Mutations in a minibinder against Sodalis single-stranded DNA-binding protein

The target is single-stranded DNA-binding protein from Sodalis.

Target sequence: MNPGTSSPSESAEQPVTTLSGVITKSPSRIKNTAGRPMVKATILAESKKRSAYPLTVVGFDIMALELMAHLRGERLTVTGRMEWNGGYSLIADRIVSMS

Starting binder: SPDGISEEEARRRVKKVKRVRIRFIRADGDERIFEELLRALRKLPRKPRRALVQIVLTVLEALKAERAAGPEKYSKEDRIRTLEKLARKKMAKV

Backbone model:
């Protein structure tokens, strides 16, 4: 048994995913988030297994700024966790601008 | 005086404009300056950090709108789109 057994809540989260794509809908601020900065954008996510597909990317706090600094047509690589809320969104933990 | 600005205030205004235009144009590898801003924000406690992030988001929104309507509307992207429109018009007449 490894020392420092982590809390069970961490094991219930979605796996970390890394996707690349071109922004097809400009990043825009989401308001009424109780002081939590939030920005969303849409990318055309590239996949090795299927055709490219539209995917909502969401950035909170610092990630909101990083996402907002991009424009439609720019390419980025996003690492984060998928979240289901009436549709899949990638909650960004890291963004690397590829443009 | 109320209408006069000090040399320090003038420097702040130039610094503010330079910072925003450089960071949000993103045309010339301004990622380093943006990373420096993010690094500075990460050193703040959560509440003031979130408040400043909201303010910066408001500024970004205003600058993107100004870019579409003012001098920034002639960015590289806008110039490329204009050239593409002209090229399509020429091809349609052929």
């Amino acid at each position: 048994m490894n020392p420092g057994t982590s809390s069970p809540s961490e094991s219930a989260e979605q796996p970390v995913t890394t996707l690349s794509g071109v922004i097809t809908k400009s990043p825009s601020r989401i308001k009424n988030t109780a002081g939590r900065p939030m920005v969303k954008a849409t990318i055309l996510a590239e996949s090795k297994k299927r055709s490219a597909y539209p995917l909502t990317v969401v950035g909170f706090d610092i990630m909101a700024l990083e996402l907002m600094a991009h424009l439609r047509g720019e390419r980025l690589t996003v690492t984060g966790r998928m979240e289901w809320n009436g549709g899949y969104s990638l909650i960004a933990d890291r963004i690397v601008s590829m443009s | 005086s109320p209408d006069g600005i000090s040399e320090e205030e003038a420097r702040r205004r130039v610094k503010k404009v330079k910072r925003v235009r450089i960071r949000f144009i993103r045309a010339d590898g301004d990622e380093r300056i943006f990373e420096e801003l993010l690094r500075a924000l990460r050193k703040l406690p959560r509440k003031p950090r979130r408040a400043l992030v909201q303010i910066v988001l408001t500024v970004l929104e205003a600058l993107k709108a100004e870019r579409a309507a003012g001098p920034e509307k002639y960015s590289k992207e806008d110039r490329i789109r204009t050239l593409e429109k002209l090229a399509r018009k020429k091809m349609a007449k052929v």

All structures and changes in binding described here are predicted, not measured.

1. The first candidate mutates binder Leu38 to Tyr, Val53 to Trp and Leu57 to Met. All three contact target Leu65, and Leu57, on binder helix 3, also meets target Arg29, Val39, Ala64 and Met68. By the score it is far inferior to the starting design, which remains the incumbent. No reliable pose emerges, possibly because the larger side chains crowd Leu65.

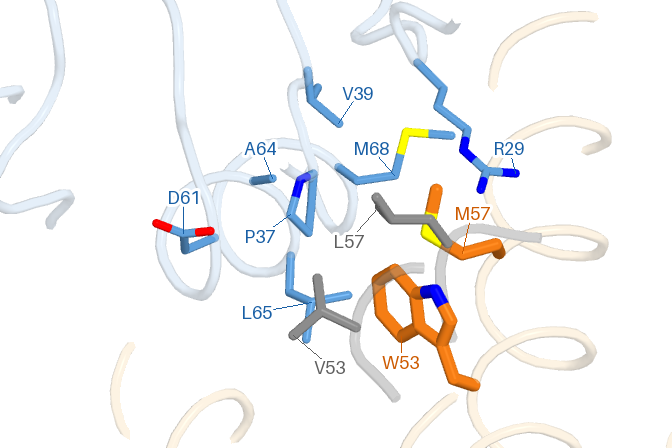
Leu57 to Met and Val53 to Trp, overlaid on the earlier pose near target Pro37, Leu65 and Met68, with old side chains gray, new ones orange and target residues blue. The close-ups each come from a single predicted structure, whose polar contacts are dashed; the text follows the consensus of the predictions, so the two can differ.

2. Leu38 to Glu is paired with Arg49 to Pro. Leu38, on helix 2, lies against target Leu65 and Glu66, and Arg49 against target Ile62. The pair is far inferior by the score, and its placement is uncertain. Glutamate may repel Glu66, and proline may disturb helix 3.

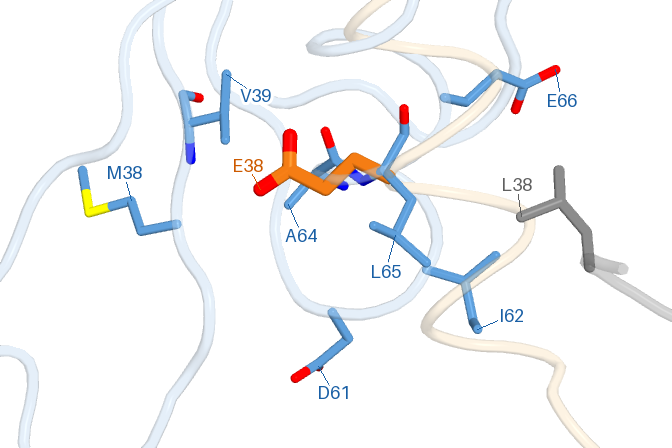
Leu38 to Glu, overlaid on the earlier pose near target Ile62, Leu65 and Glu66.

3. Leu60 to Phe and Glu61 to Thr alter two helix 3 residues touching target Met68; Glu61 also forms a salt bridge with target Arg29. The score rates this candidate inferior. It has no dependable pose, but threonine cannot supply that charge pair, a plausible cost.

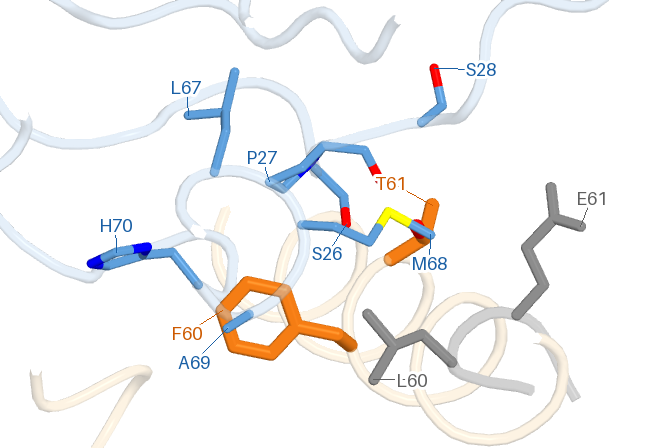
Glu61 to Thr and Leu60 to Phe, overlaid on the earlier pose near target Pro27 and Met68.

4. Arg26 to His accompanies Arg42 to Trp. Arg26, on helix 1, touches target Ala69 and hydrogen-bonds to target Ser97, while Arg42, on helix 2, rests on target Ile62. The result is inferior by the score. Without a trustworthy pose, the cause stays open.

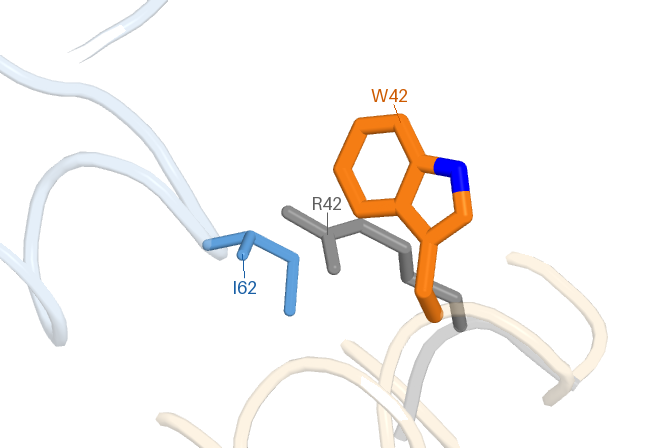
Arg42 to Trp, with target Ile62.

5. This candidate combines Leu38 to Phe, Leu60 to Tyr and Arg67 to Gln, at positions covering target Leu65 and Glu66, Met68, and Leu71 respectively. It is inferior by the score and cannot be placed with confidence. The rings may fit less well than the leucines.

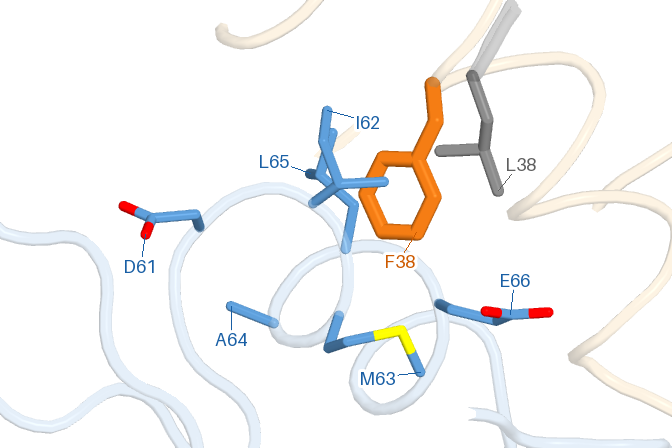
Leu38 to Phe, overlaid on the earlier pose near target Ile62, Leu65 and Glu66.

6. Leu41 to Ile changes a contact with target Ile62, and Leu57 to Lys changes the residue nestled among target Val39, Leu65 and Met68. The candidate is about level by the score, so the incumbent stays. The binder adopts another pose: Ile41 meets target Met68 and Ala69, while Lys57 touches Ile62 and pairs with target Glu66. This tie therefore does not show that lysine suits the original nonpolar site.

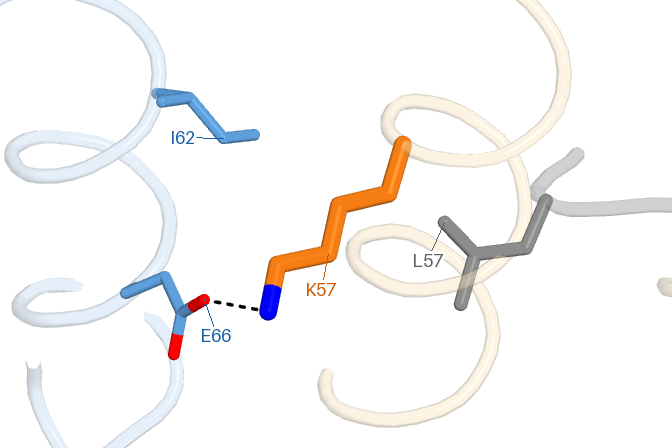
Leu57 to Lys, with the old binder overlaid on the new pose near target Ile62 and Glu66.

7. Leu38 to Arg, Leu57 to Arg and Glu61 to Arg replace two contacts with target Leu65 and the partner of target Arg29. By the score the combination is far inferior, with no reliable pose. Charge on a nonpolar patch and repulsion from Arg29 could both contribute.

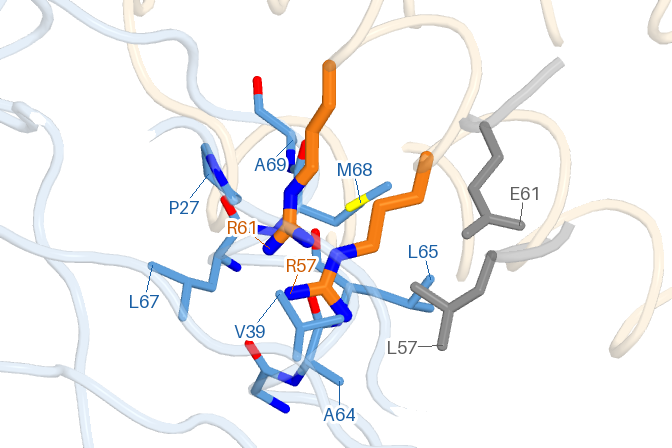
Leu57 to Arg and Glu61 to Arg, overlaid on the earlier pose near target Val39, Leu65 and Met68.

8. Val17 to Ala comes with Arg50 to Tyr. Val17 has no persistent target contact; Arg50, on helix 3, touches target Pro37 and pairs with target Asp61, but lies close to the like-charged target Arg36. The candidate is far superior by the score and becomes the incumbent. Tyr50 lies against all three, binder Arg49 takes over the Asp61 salt bridge, and Ala17 makes no lasting contact. Relief of repulsion is a likely reason, although neither mutation is tested alone.

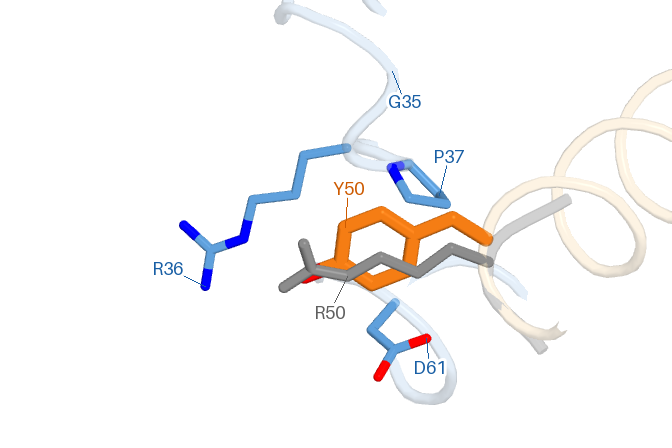
Arg50 to Tyr, with target Arg36, Pro37 and Asp61.

9. Leu38 to Lys and Tyr50 to Phe alter contacts with target Ile62, Leu65 and Glu66, and with target Arg36, Pro37 and Asp61, respectively. The score is essentially unchanged, and the incumbent stands. Phe50 keeps the same partners, suggesting that the hydroxyl is dispensable. Lys38 leaves Leu65 and pairs with Glu66, but binder Arg42 loses its own bridge to that residue and binder Glu35 sits near its like charge, so the effects may cancel.

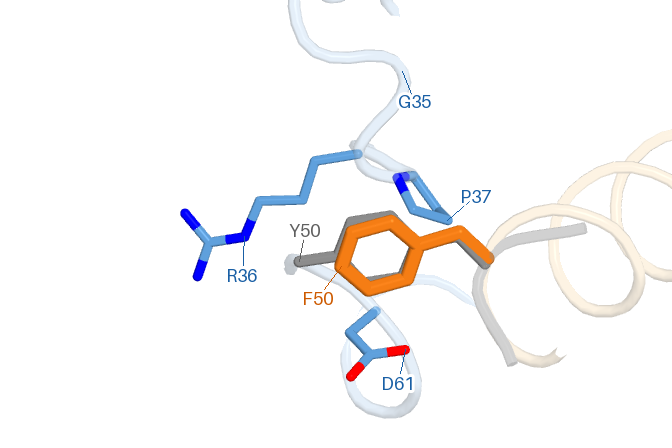
Tyr50 to Phe, with target Arg36, Pro37 and Asp61.

10. The mutations are Phe34 to Met, Gln54 to Phe and Leu60 to Ile. Phe34 covers target Leu65 and Ala69, Gln54 hydrogen-bonds to target Arg29 and the Gly35 backbone, and Leu60 touches target Met68. Together they are inferior by the score. Ile60 retains its contact, but Met34 only grazes Ala69, and Phe54 lies on target Arg36 and Pro37 without those hydrogen bonds. Either loss could matter.

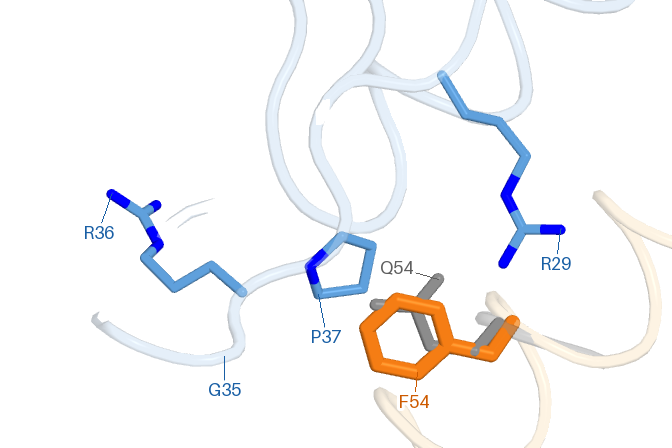
Gln54 to Phe, with target Arg29, Gly35, Arg36 and Pro37.

11. Tyr50 to His, Gln54 to Tyr and Leu57 to Glu change two contacts with target Pro37 and one with target Val39, Leu65 and Met68. This candidate is far inferior by the score, and its pose is unresolved. Burying a carboxylate at position 57 may be costly, but the mutations cannot be separated.

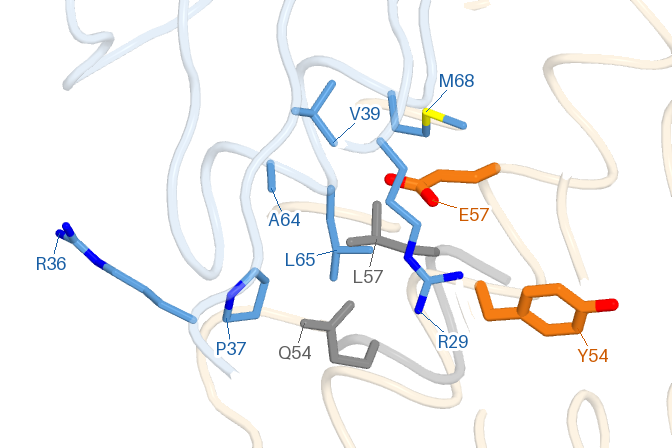
Leu57 to Glu and Gln54 to Tyr, overlaid on the earlier pose near target Arg29, Pro37 and Leu65.

12. Arg49 to Ala and Glu61 to Asp alter the binder's salt bridge partners for target Asp61 and Arg29 respectively. The score places the pair far below the incumbent. Ala49 has no lasting contact, and the binder's new aspartate only brushes target Met68, apparently too short to reach Arg29. Binder Lys64 also shifts from target His70 and Leu71 toward the backbone of target Pro27.

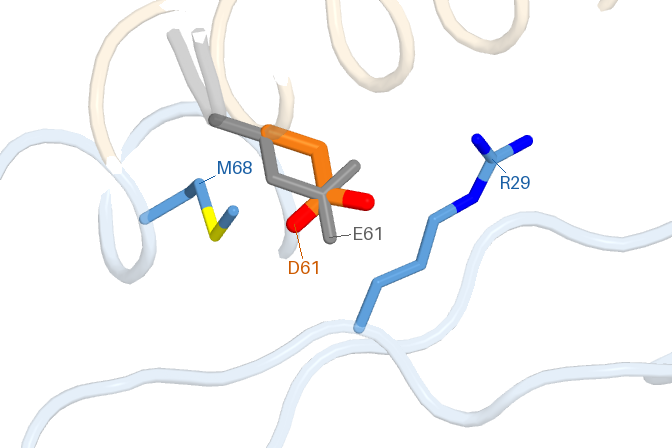
Glu61 to Asp, with target Arg29 and Met68.

13. Arg42 to Tyr, Gln54 to Thr and Leu57 to Phe replace a salt bridge partner of target Glu66, a hydrogen-bond partner of target Arg29 and a contact with target Val39 and Leu65. The outcome is far inferior by the score. No credible pose is available; threonine may be too short and the rings too bulky.

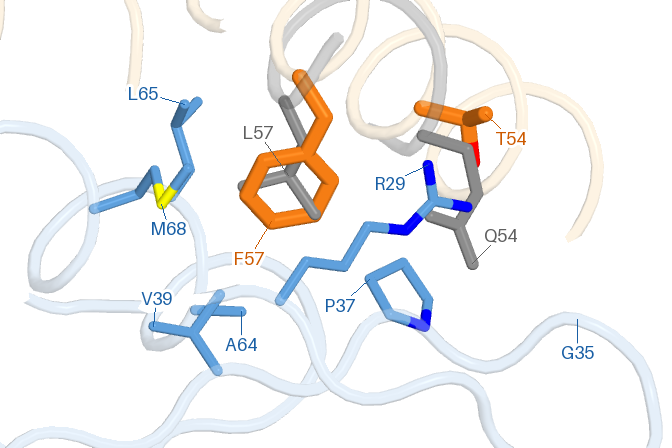
Leu57 to Phe and Gln54 to Thr, with target Arg29, Pro37, Val39 and Leu65.

14. Leu38 to Glu returns, now with Leu57 to Val; both leucines flank target Leu65. By the score this is far inferior. The binder moves, putting Glu38 on target Met68 and Val57 on target Ile62 and Leu65. An acid near target Glu66 and a smaller residue at 57 may both disfavor the original arrangement.

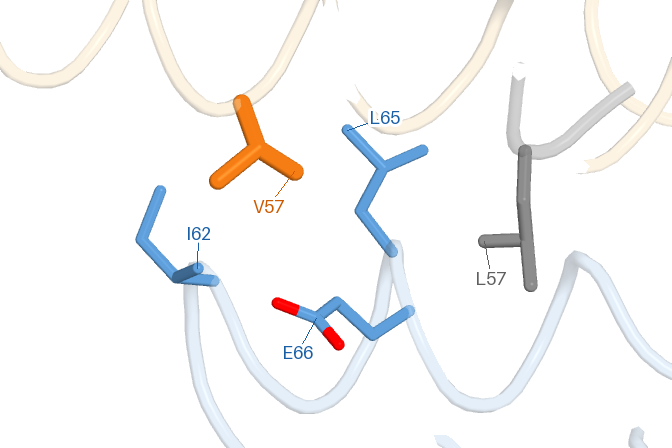
Leu57 to Val, with the old binder overlaid on the new pose near target Ile62, Leu65 and Glu66.

15. Leu41 to Thr and Glu61 to Gln modify a contact with target Ile62 and the acid paired with target Arg29. The candidate proves far inferior by the score. Thr41 still touches Ile62 and Gln61 still touches target Met68, but the salt bridge is gone. Its loss is a likely cause, though a more polar residue at 41 may contribute.

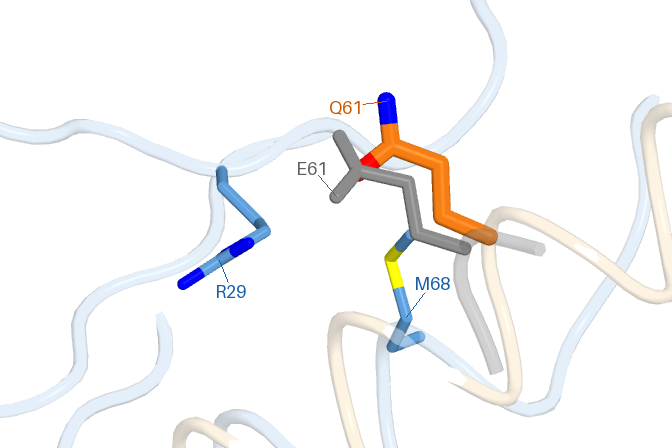
Glu61 to Gln, with target Arg29 and Met68.

16. Arg21 to Gln, Arg42 to Val and Tyr50 to Gln are combined. The arginines pair with target Glu74 and Glu66 respectively, and Tyr50 lies on target Arg36, Pro37 and Asp61. Far superior by the score, this candidate becomes the incumbent. Gln21 has no lasting contact, Val42 keeps its predecessor's contact with target Ile62, and Gln50 touches Pro37 and hydrogen-bonds to Asp61. Both salt bridges disappear, as does that of binder Arg49, so the contacts do not readily explain the gain.

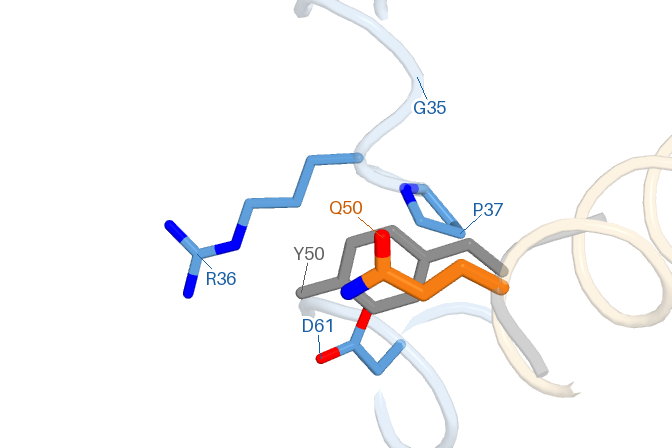
Tyr50 to Gln, with target Arg36, Pro37 and Asp61.

17. Gln50 to Tyr changes the hydrogen-bond partner of target Asp61, and Glu66 to Met changes a binder residue with no persistent target contact. The pair is superior by the score and is carried forward. Tyr50 again spans target Arg36, Pro37 and Asp61, Arg49 regains its salt bridge, and Leu38 reaches target Ile62 as Leu41 and Arg49 leave it. The ring's broader contact may help, although Met66, still off the interface, could act indirectly.

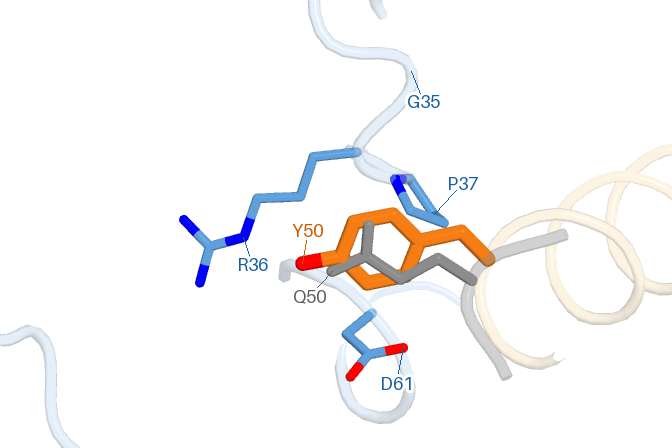
Gln50 to Tyr, with target Arg36, Pro37 and Asp61.

Candidate 17 is the best overall, far superior to the start by the score and with a confidently predicted interface. It carries Val17 to Ala, Arg21 to Gln, Arg42 to Val, Arg50 to Tyr and Glu66 to Met.

Final binder: SPDGISEEEARRRVKKAKRVQIRFIRADGDERIFEELLRALVKLPRKPRYALVQIVLTVLEALKAMRAAGPEKYSKEDRIRTLEKLARKKMAKV

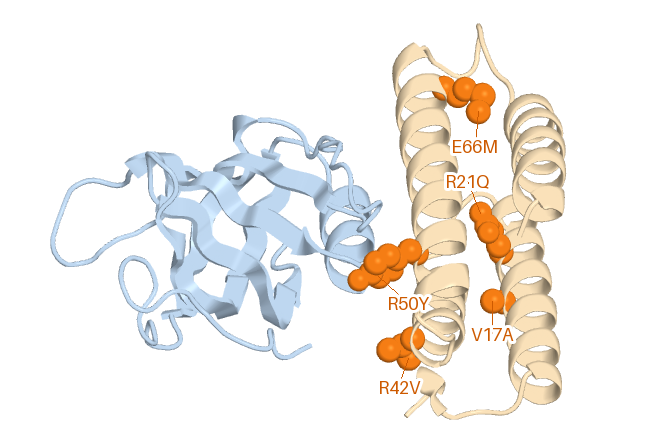
The final complex, with the target pale blue, the binder pale orange and side chains that differ from the start as orange spheres.

The predictions favor nonpolar cover for the target helix bearing Ile62, Leu65, Met68 and Ala69, supplied by binder Phe34, Leu38, Val42, Val53, Val56, Leu57 and Leu60. Target Arg29 is best served by glutamate at binder position 61, with hydrogen bonds from Gln54 and Thr58. Beside target Arg36 and Pro37, position 50 favors an uncharged side chain, with tyrosine the best supported, while Arg49 can pair with target Asp61. Binder Lys64 hydrogen-bonds to the backbone of target Met68 and His70.

The predictions argue against shortening or neutralizing binder Glu61, placing an acid at 38, adding rings at 38, 42, 53, 54 or 60, and replacing Leu57, which never retains the original pose with confidence. Since every candidate combines mutations, each of these preferences is an inference.